# Antibody Fv design against RlpA

The target was RlpA, a bacterial endolytic peptidoglycan transglycosylase. The modelled site consisted mostly of loops and strands.

Target sequence: MKNLLITLVTMTATMTTAVSAHANIASWYGGKFHGKRTASGEIFNQHGLTVASNTHKLGSKLKVTNRANGKSVIVRVTDRGGFAKYGRTLDLSKGAFQKIASLGTGAIKVDIEKLH

Starting Fv: VH: QVQLVQSGAEVKKPGSSVKVSCKASGGIISKLVISWVRQAPGQGLEWMGWILALAERTNYAQKFQGRVIITADESSNTAYMELNSLKSEDTAVYYCAKDNFDFSSGSDHDDSGYFDIWGQGTMVTVSS VL: DIVLTQTPLSLPVSLGDQASISCRSSQSLVDSDGNINLHWYLQKPGQSPKLLIYKASNRFSGVPDRFSGSGSGTDFTLKISRVEAEDLGVYFCSQDLQDKPSTFGAGTKLELK

Computed backbone of the complex, before any changes:
């Protein structure tokens, strides 16, 4: 591992430590959960533009960009889930994931921009 | 279906290291969660750690922290477990096992770590 | 670490018997989504373990319906309604509660009387 704690510096003698060197990973969920209640209380529509996140506030909007192809989708955070154990950052609705990747890809590296 | 094939048995001296390979077929190693589990003769199962190479993450059981290194090589579709500073109590069969979680299809919010596919095991004997 | 205690450690049976194996966890295995993170494996002599039951009660593909699992929280049971020769071996419970290291019970050897 190599990352230093960055305090900016000035000089170089900075140490960097990666507080989180892990990539942001998005997967998708769908049909099995279609019609079921989410953590926000709304009913999950797999074709909508929504996302489960354990760190972003319910109701917030995120711009999620697929790093491999540059495609983006804007999603609303509606749900939580037990998907952080293996480093997943987001679980996109099927419809949202399809905007930026083939479903058969399963999971992708993403950039996440919180919108306000 | 995913299959996991491990390298052959090894005999090692105390203080040395061993590196066991686990080659995947029917799946892409970087999209799988691969755990290593060992079993000393006549004993139960002991989880050592896992890797998910897509996320660049590993997790090691505290007992093995500092002695075990789990890696994956995407070009050969192979995961590896290296155990250093071997002692006689490290004599065991070492298994790689695939977690049910698989990035190649949609998830169900569920990072449950039950092992649905196991390698055939690699006997490592540590003796003076 | 979460401790799983299996009883009995040895279970002698005759073919055709019912068999019942207990696994008790040192803490609840129910996660915040309501999933029960307890699983059962069978290891036949000379073989790798094979998954039988996941999430307490779900039979894995190809597992005969004479196997059933039950329980929630801390107390779990695996039952075999009519033991067959192919069922002999060592049964392990395991847990993978989120954010905890995976652990296994010590095993229950199902063997002929």
């Amino acid at each position: 591992m190599k990352n230093l704690l960055i305090t900016l510096v000035t000089m170089t003698a900075t140490m960097t430590t990666a507080v989180s060197a892990h990539a942001n990973i998005a997967s998708w969920y769908g049909g099995k959960f279609h019609g079921k209640r989410t953590a926000s209380g709304e009913i999950f529509n797999q074709h909508g533009l929504t996302v489960a996140s354990n760190t972003h506030k319910l109701g917030s909007k995120l711009k999620v960009t697929n790093r491999a192809n540059g495609k983006s989708v804007i999603v609303r955070v509606t749900d939580r889930g037990g998907f952080a154990k293996y480093g997943r950052t987001l679980d996109l609705s099927k419809g949202a994931f399809q905007k930026i990747a083939s479903l058969g890809t399963g999971a992708i590296k993403v950039d996440i921009e919180k919108l306000h | 279906q995913v299959q996991l094939v491990q390298s052959g048995a090894e005999v090692k001296k105390p203080g040395s290291s061993v590196k066991v390979s686990c080659k995947a077929s029917g799946g892409i190693i970087s999209k799988l969660v691969i755990s290593w589990v060992r079993q000393a003769p006549g004993q139960g199962l002991e989880w050592m750690g896992w890797i998910l190479a897509l996320a660049e993450r590993t997790n090691y059981a505290q007992k093995f922290q500092g002695r075990v290194i789990i890696t994956a090589d995407e070009s050969s579709n192979t995961a590896y477990m290296e155990l250093n500073s071997l002692k006689s109590e490290d004599t065991a069969v070492y298994y790689c096992a695939k977690d049910n979680f698989d990035f190649s299809s949609g998830s169900d919010h569920d990072d449950s770590g039950y092992f649905d596919i196991w390698g055939q095991g690699t006997m490592v004997t540590v003796s003076s | 670490d979460i401790v799983l205690t299996q009883t009995p450690l040895s279970l002698p049976v005759s073919l055709g018997d019912q068999a019942s194996i207990s696994c008790r966890s040192s803490q609840s295995l129910v996660d915040s989504d309501g999933n029960i993170n307890l699983h059962w494996y069978l290891q036949k002599p000379g073989q790798s373990p094979k998954l039988l039951i996941y999430k307490a009660s779900n039979r894995f593909s190809g597992v005969p319906d004479r196997f059933s699992g039950s329980g929630s929280g801390t107390d779990f049971t695996l039952k075999i309604s009519r033991v067959e020769a192919e069922d002999l071996g060592v049964y392990f419970c395991s847990q993978d509660l989120q954010d905890k290291p995976s652990t296994f019970g010590a095993g229950t050897k199902l063997e002929l009387k």

The site included target strand residues Ile25, Trp28, Tyr29, Asp91 and Lys109, the loop around Tyr86 and Arg88, and the stretch from Gly104 to Ala107. Numbering is sequential along each chain and follows no antibody scheme. All structures and outcomes came from computation, and none was measured in an assay.

## 1. Heavy-chain Ser105Glu

Heavy-chain Ser105Glu, in CDR-H3, was expected to leave affinity essentially unchanged. Serine only grazed target Trp28, and the longer, charged glutamate did no more. The starting design remained the running best.

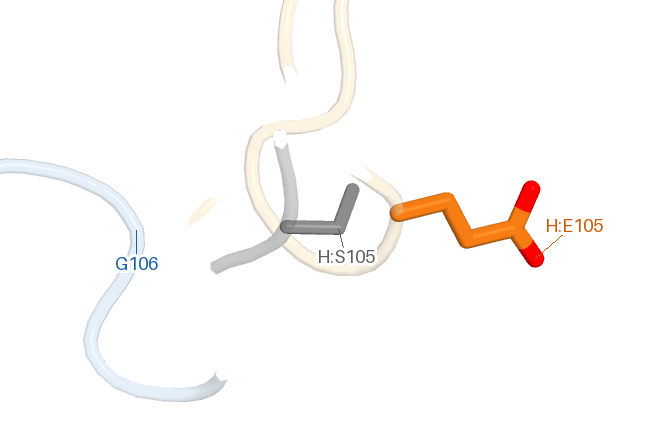
Heavy-chain Ser105Glu near target Gly106, with the old side chain gray, the new one orange and the target blue. The close-ups each come from a single predicted structure, whose polar contacts are dashed; the text goes by what most predictions agree on, which may be fewer bonds.

## 2. Heavy-chain Leu54Trp and Gly106Ala

Together, heavy-chain Leu54Trp in CDR-H2 and Gly106Ala in CDR-H3 were expected to enhance affinity. Leucine had rested on target Ala107, whereas tryptophan also covered Ile25, Ile108 and Lys109 and hydrogen-bonded to that lysine through its own backbone. Alanine settled against target Trp28, which glycine had hardly reached.

The added nonpolar contact plausibly outweighed a lost salt bridge between heavy-chain Glu56 and target Lys109, though neither substitution was tested alone. Both entered the running best.

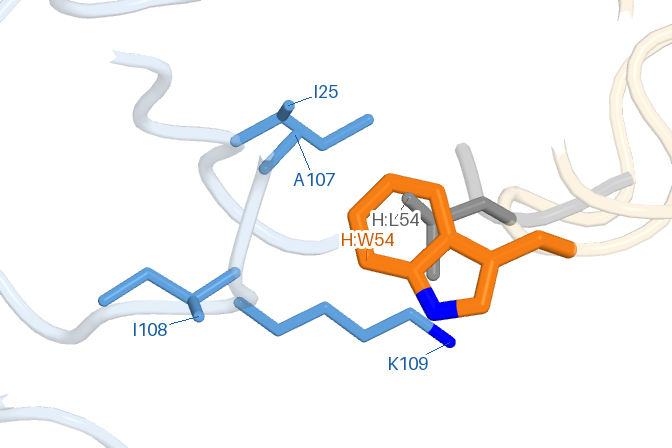
Heavy-chain Leu54Trp with target Ile25, Ala107, Ile108 and Lys109.

## 3. Light-chain Val30Asp

With light-chain Val30Asp in CDR-L1, predicted affinity stayed about the same. Neither side chain made a consistent target contact, so the new charge apparently had no partner there. The substitution was not kept.

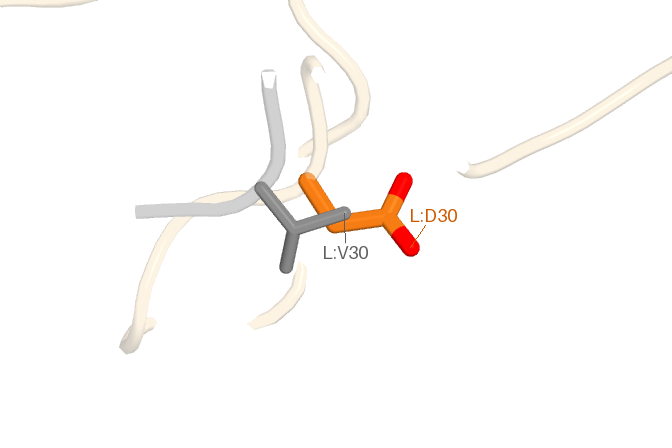
Light-chain Val30Asp, with no target residue close enough to draw.

## 4. Heavy-chain Leu52Phe and His109Ser

Pairing heavy-chain Leu52Phe in CDR-H2 with His109Ser in CDR-H3 was expected to reduce affinity. Histidine had nestled against target Tyr29, Phe33 and Asp91, with hydrogen bonds to Asp79, Arg80, Arg88 and Asp91. Serine retained only the bond to target Asp91.

Phenylalanine met target Tyr86 more fully than leucine had, but probably could not make up for the missing histidine ring. The pair was discarded.

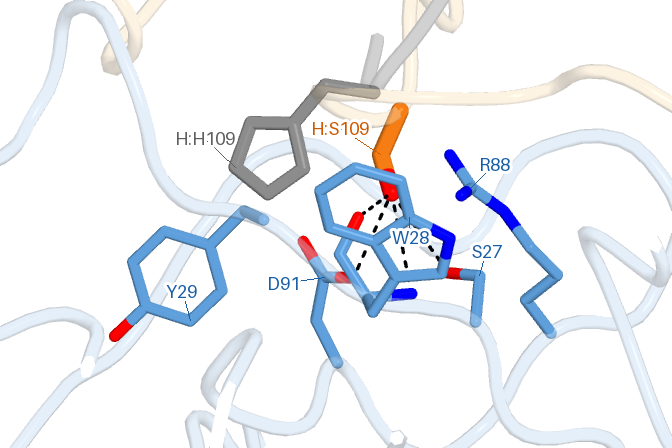
Heavy-chain His109Ser with target Ser27, Trp28, Tyr29, Arg88 and Asp91, the old binder laid onto the new pose.

## 5. Heavy-chain Ser104Arg

No appreciable change in affinity was expected from heavy-chain Ser104Arg in CDR-H3. Like serine, arginine merely skimmed target Gly104, Thr105 and Gly106, a stretch with no acidic side chain to pair with. Contacts elsewhere were both gained and lost, and the running best stood.

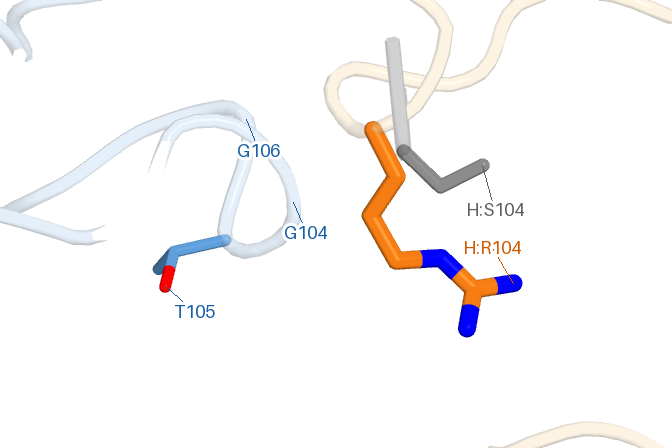
Heavy-chain Ser104Arg beside target Gly104, Thr105 and Gly106.

## 6. Heavy-chain Arg57Gln

Heavy-chain Arg57Gln, in CDR-H2, was expected to reduce affinity. Arginine had lain against target His22 and Gly87 and hydrogen-bonded to the Ala23 backbone. Glutamine kept only the contact with target Gly87, suggesting that it was too short to span these segments. Hydrogen bonds to the target backbone at Thr105 and Ala107 also disappeared elsewhere. Arginine was retained.

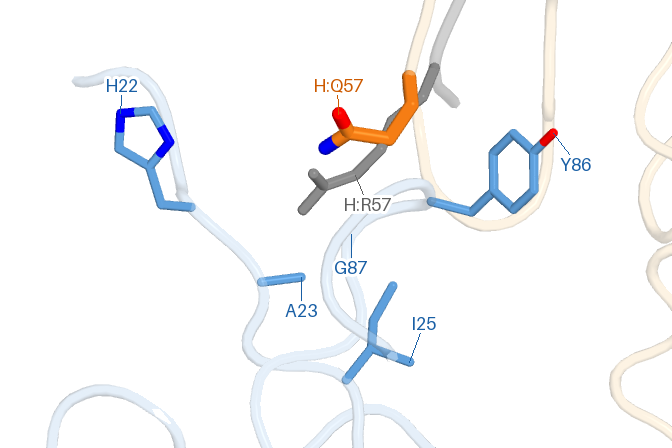
Heavy-chain Arg57Gln with target His22, Ala23, Ile25, Tyr86 and Gly87.

## 7. Heavy-chain Ala106Tyr and light-chain Ser102Arg

The mutant combining heavy-chain Ala106Tyr with light-chain Ser102Arg, in CDR-L3, was expected to have reduced affinity. Tyrosine lost alanine's close fit against target Trp28, and neighbouring heavy-chain Ser107 lost its backbone hydrogen bond to that residue. Arginine gained a hydrogen bond to target Tyr86, where serine had only brushed Lys85.

The bulky ring may have unsettled CDR-H3, but the two effects could not be separated. Neither substitution was kept.

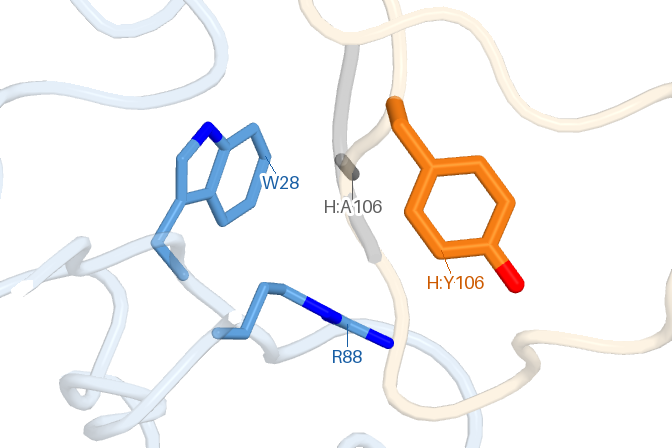
Heavy-chain Ala106Tyr with target Trp28 and Arg88.

## 8. Heavy-chain Trp54Leu and His109Gly

The heavy-chain reversion Trp54Leu, made alongside His109Gly, was expected to reduce affinity. Leucine gave up the contact with target Ile108 and the hydrogen bond to Lys109, although the salt bridge from heavy-chain Glu56 returned. Glycine replaced histidine's aromatic and polar network with just a backbone hydrogen bond to target Gly82.

Losing either ring could have contributed, as could the broken salt bridge between heavy-chain Asp108 and target Lys32. The running best was unchanged.

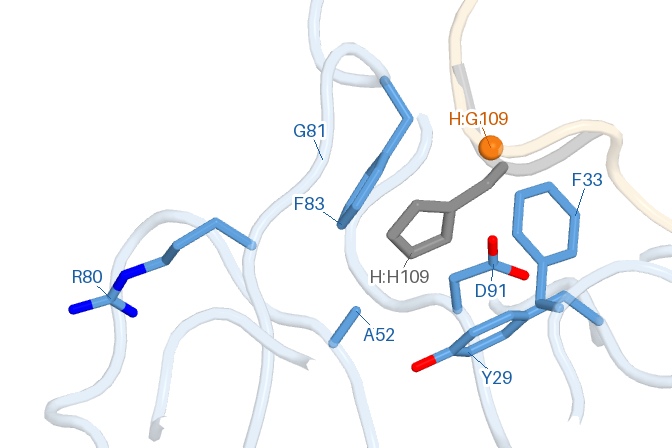
Heavy-chain His109Gly with target Tyr29, Phe33, Ala52, Arg80, Gly81, Phe83 and Asp91.

## 9. Heavy-chain Ala106Met and light-chain Ser102Gln

For heavy-chain Ala106Met with light-chain Ser102Gln, the expectation was reduced affinity. Methionine leaned on target Trp28 as alanine had, and glutamine, like serine, scarcely reached target Lys85. Only a contact between heavy-chain Asp110 and target Gly82 was lost, so the contacts gave no clear explanation. The mutant was set aside.

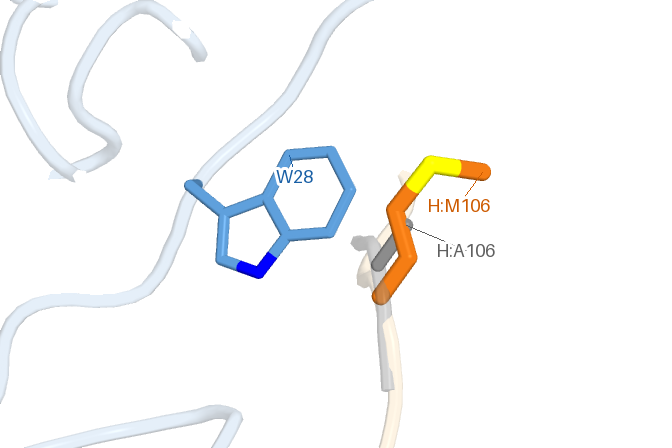
Heavy-chain Ala106Met beside target Trp28.

## 10. Heavy-chain Phe101Asp

Heavy-chain Phe101Asp, in CDR-H3, was expected to enhance affinity. Phenylalanine had lain against target Arg88, while aspartate contacted target Tyr86. A negative charge may have suited the arginine's surroundings, but it formed no salt bridge in this model, leaving the reason uncertain. The substitution joined the running best.

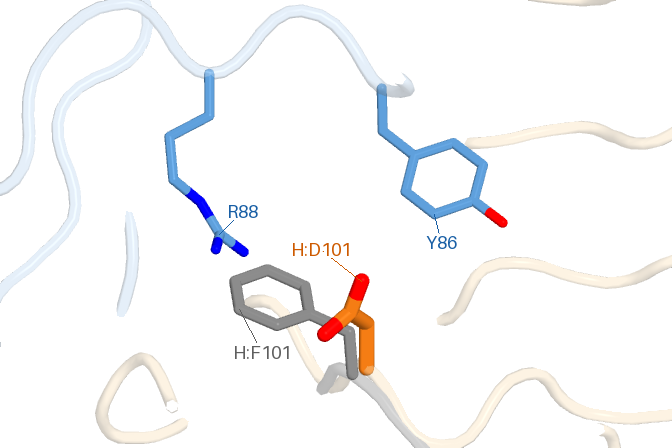
Heavy-chain Phe101Asp with target Tyr86 and Arg88.

## 11. Heavy-chain Ser105Val and light-chain Ser32Asp

Combining heavy-chain Ser105Val with light-chain Ser32Asp, in CDR-L1, was expected to enhance affinity. Valine, like serine, made only glancing contact with target Gly106, and the light-chain position had no lasting target contact before or after.

Elsewhere, the salt bridge to target Arg88 passed from heavy-chain Asp111 to Asp101, while heavy-chain His109 and Asp111 gained contact with target Phe83 and Gly82, respectively. The benefit thus seemed indirect and could not be assigned to either substitution. Both were carried forward.

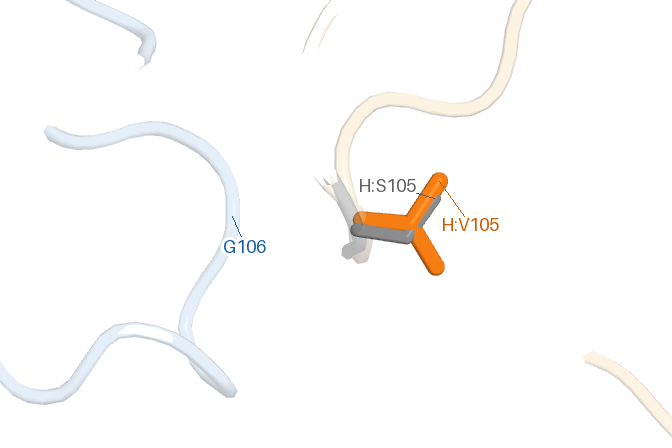
Heavy-chain Ser105Val near target Gly106.

## 12. Heavy-chain Phe103Asp

Heavy-chain Phe103Asp, in CDR-H3, was expected to reduce affinity sharply. Phenylalanine had sat among target Ile25, Tyr86, Arg88 and Ala107, sharing a backbone hydrogen bond with the alanine. The mutant could not be placed reliably on the target, so its contacts were unknown. A small, charged group was presumably a poor match for this largely nonpolar pocket, and it was not adopted.

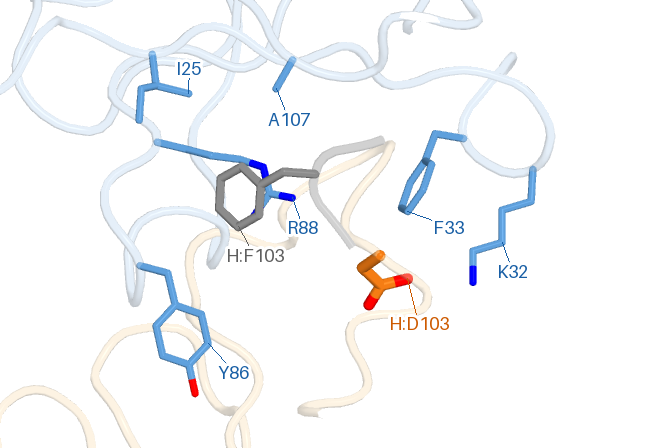
Heavy-chain Phe103Asp laid onto the earlier design's pose, with target Ile25, Lys32, Phe33, Tyr86, Arg88 and Ala107.

## 13. Heavy-chain Phe103Trp

Reduced affinity was also expected for heavy-chain Phe103Trp. Tryptophan preserved phenylalanine's partners and backbone bond, but heavy-chain His109 and Asp111 lost their close fit against target Phe83 and Gly82. Although other contacts formed, including some to target Arg88, the larger ring may have shifted the loop unfavourably. Phenylalanine stayed.

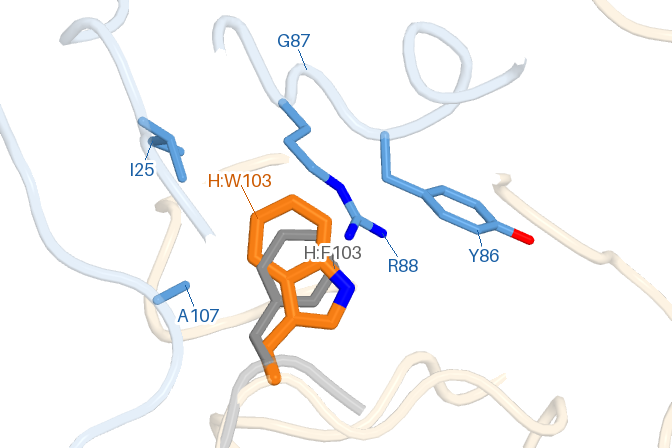
Heavy-chain Phe103Trp with target Ile25, Tyr86, Gly87, Arg88 and Ala107.

## 14. Heavy-chain Phe103His

Heavy-chain Phe103His was expected to reduce affinity by a large margin. Histidine held the contact and backbone bond with target Ala107 but no longer engaged Ile25, Tyr86 or Arg88. Aromatic character alone appeared insufficient when the ring was smaller and more polar. The running best was retained.

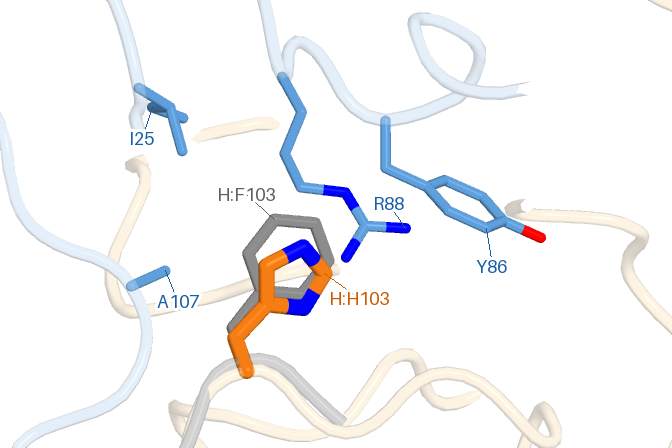
Heavy-chain Phe103His with target Ile25, Tyr86, Arg88 and Ala107.

## Final design

Mutant 11 was the best overall, with predicted affinity far above that of the starting design. It carried heavy-chain Leu54Trp, Phe101Asp, Ser105Val and Gly106Ala, plus light-chain Ser32Asp.

Final Fv: VH: QVQLVQSGAEVKKPGSSVKVSCKASGGIISKLVISWVRQAPGQGLEWMGWILAWAERTNYAQKFQGRVIITADESSNTAYMELNSLKSEDTAVYYCAKDNDDFSVASDHDDSGYFDIWGQGTMVTVSS VL: DIVLTQTPLSLPVSLGDQASISCRSSQSLVDDDGNINLHWYLQKPGQSPKLLIYKASNRFSGVPDRFSGSGSGTDFTLKISRVEAEDLGVYFCSQDLQDKPSTFGAGTKLELK

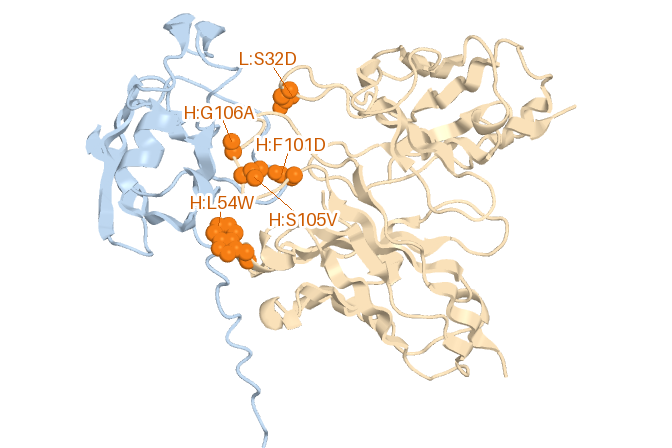
The final complex, with the target pale blue, the binder pale orange and side chains that differ from the start as orange spheres.

## What RlpA wanted from a binder

The predictions favoured an interface led by CDR-H3 and supported by CDR-H2. The clearest preference was for phenylalanine at heavy-chain 103, among target Ile25, Tyr86, Arg88 and Ala107. Single substitutions also supported a long arginine at heavy-chain 57, reaching target His22, and aspartate at heavy-chain 101, near target Arg88.

Paired substitutions pointed less firmly to three more heavy-chain choices: a broad tryptophan at 54 over target Ile25 and Ile108, a small alanine at 106 against target Trp28, and histidine at 109, combining aromatic contact with a hydrogen bond to target Asp91.

The predictions disfavoured a charged, polar or larger residue at heavy-chain 103, as well as the pairs that shrank heavy-chain His109 or enlarged heavy-chain Ala106. Adding a lone charge at heavy-chain 104 or 105, or at light-chain 30, brought no expected benefit.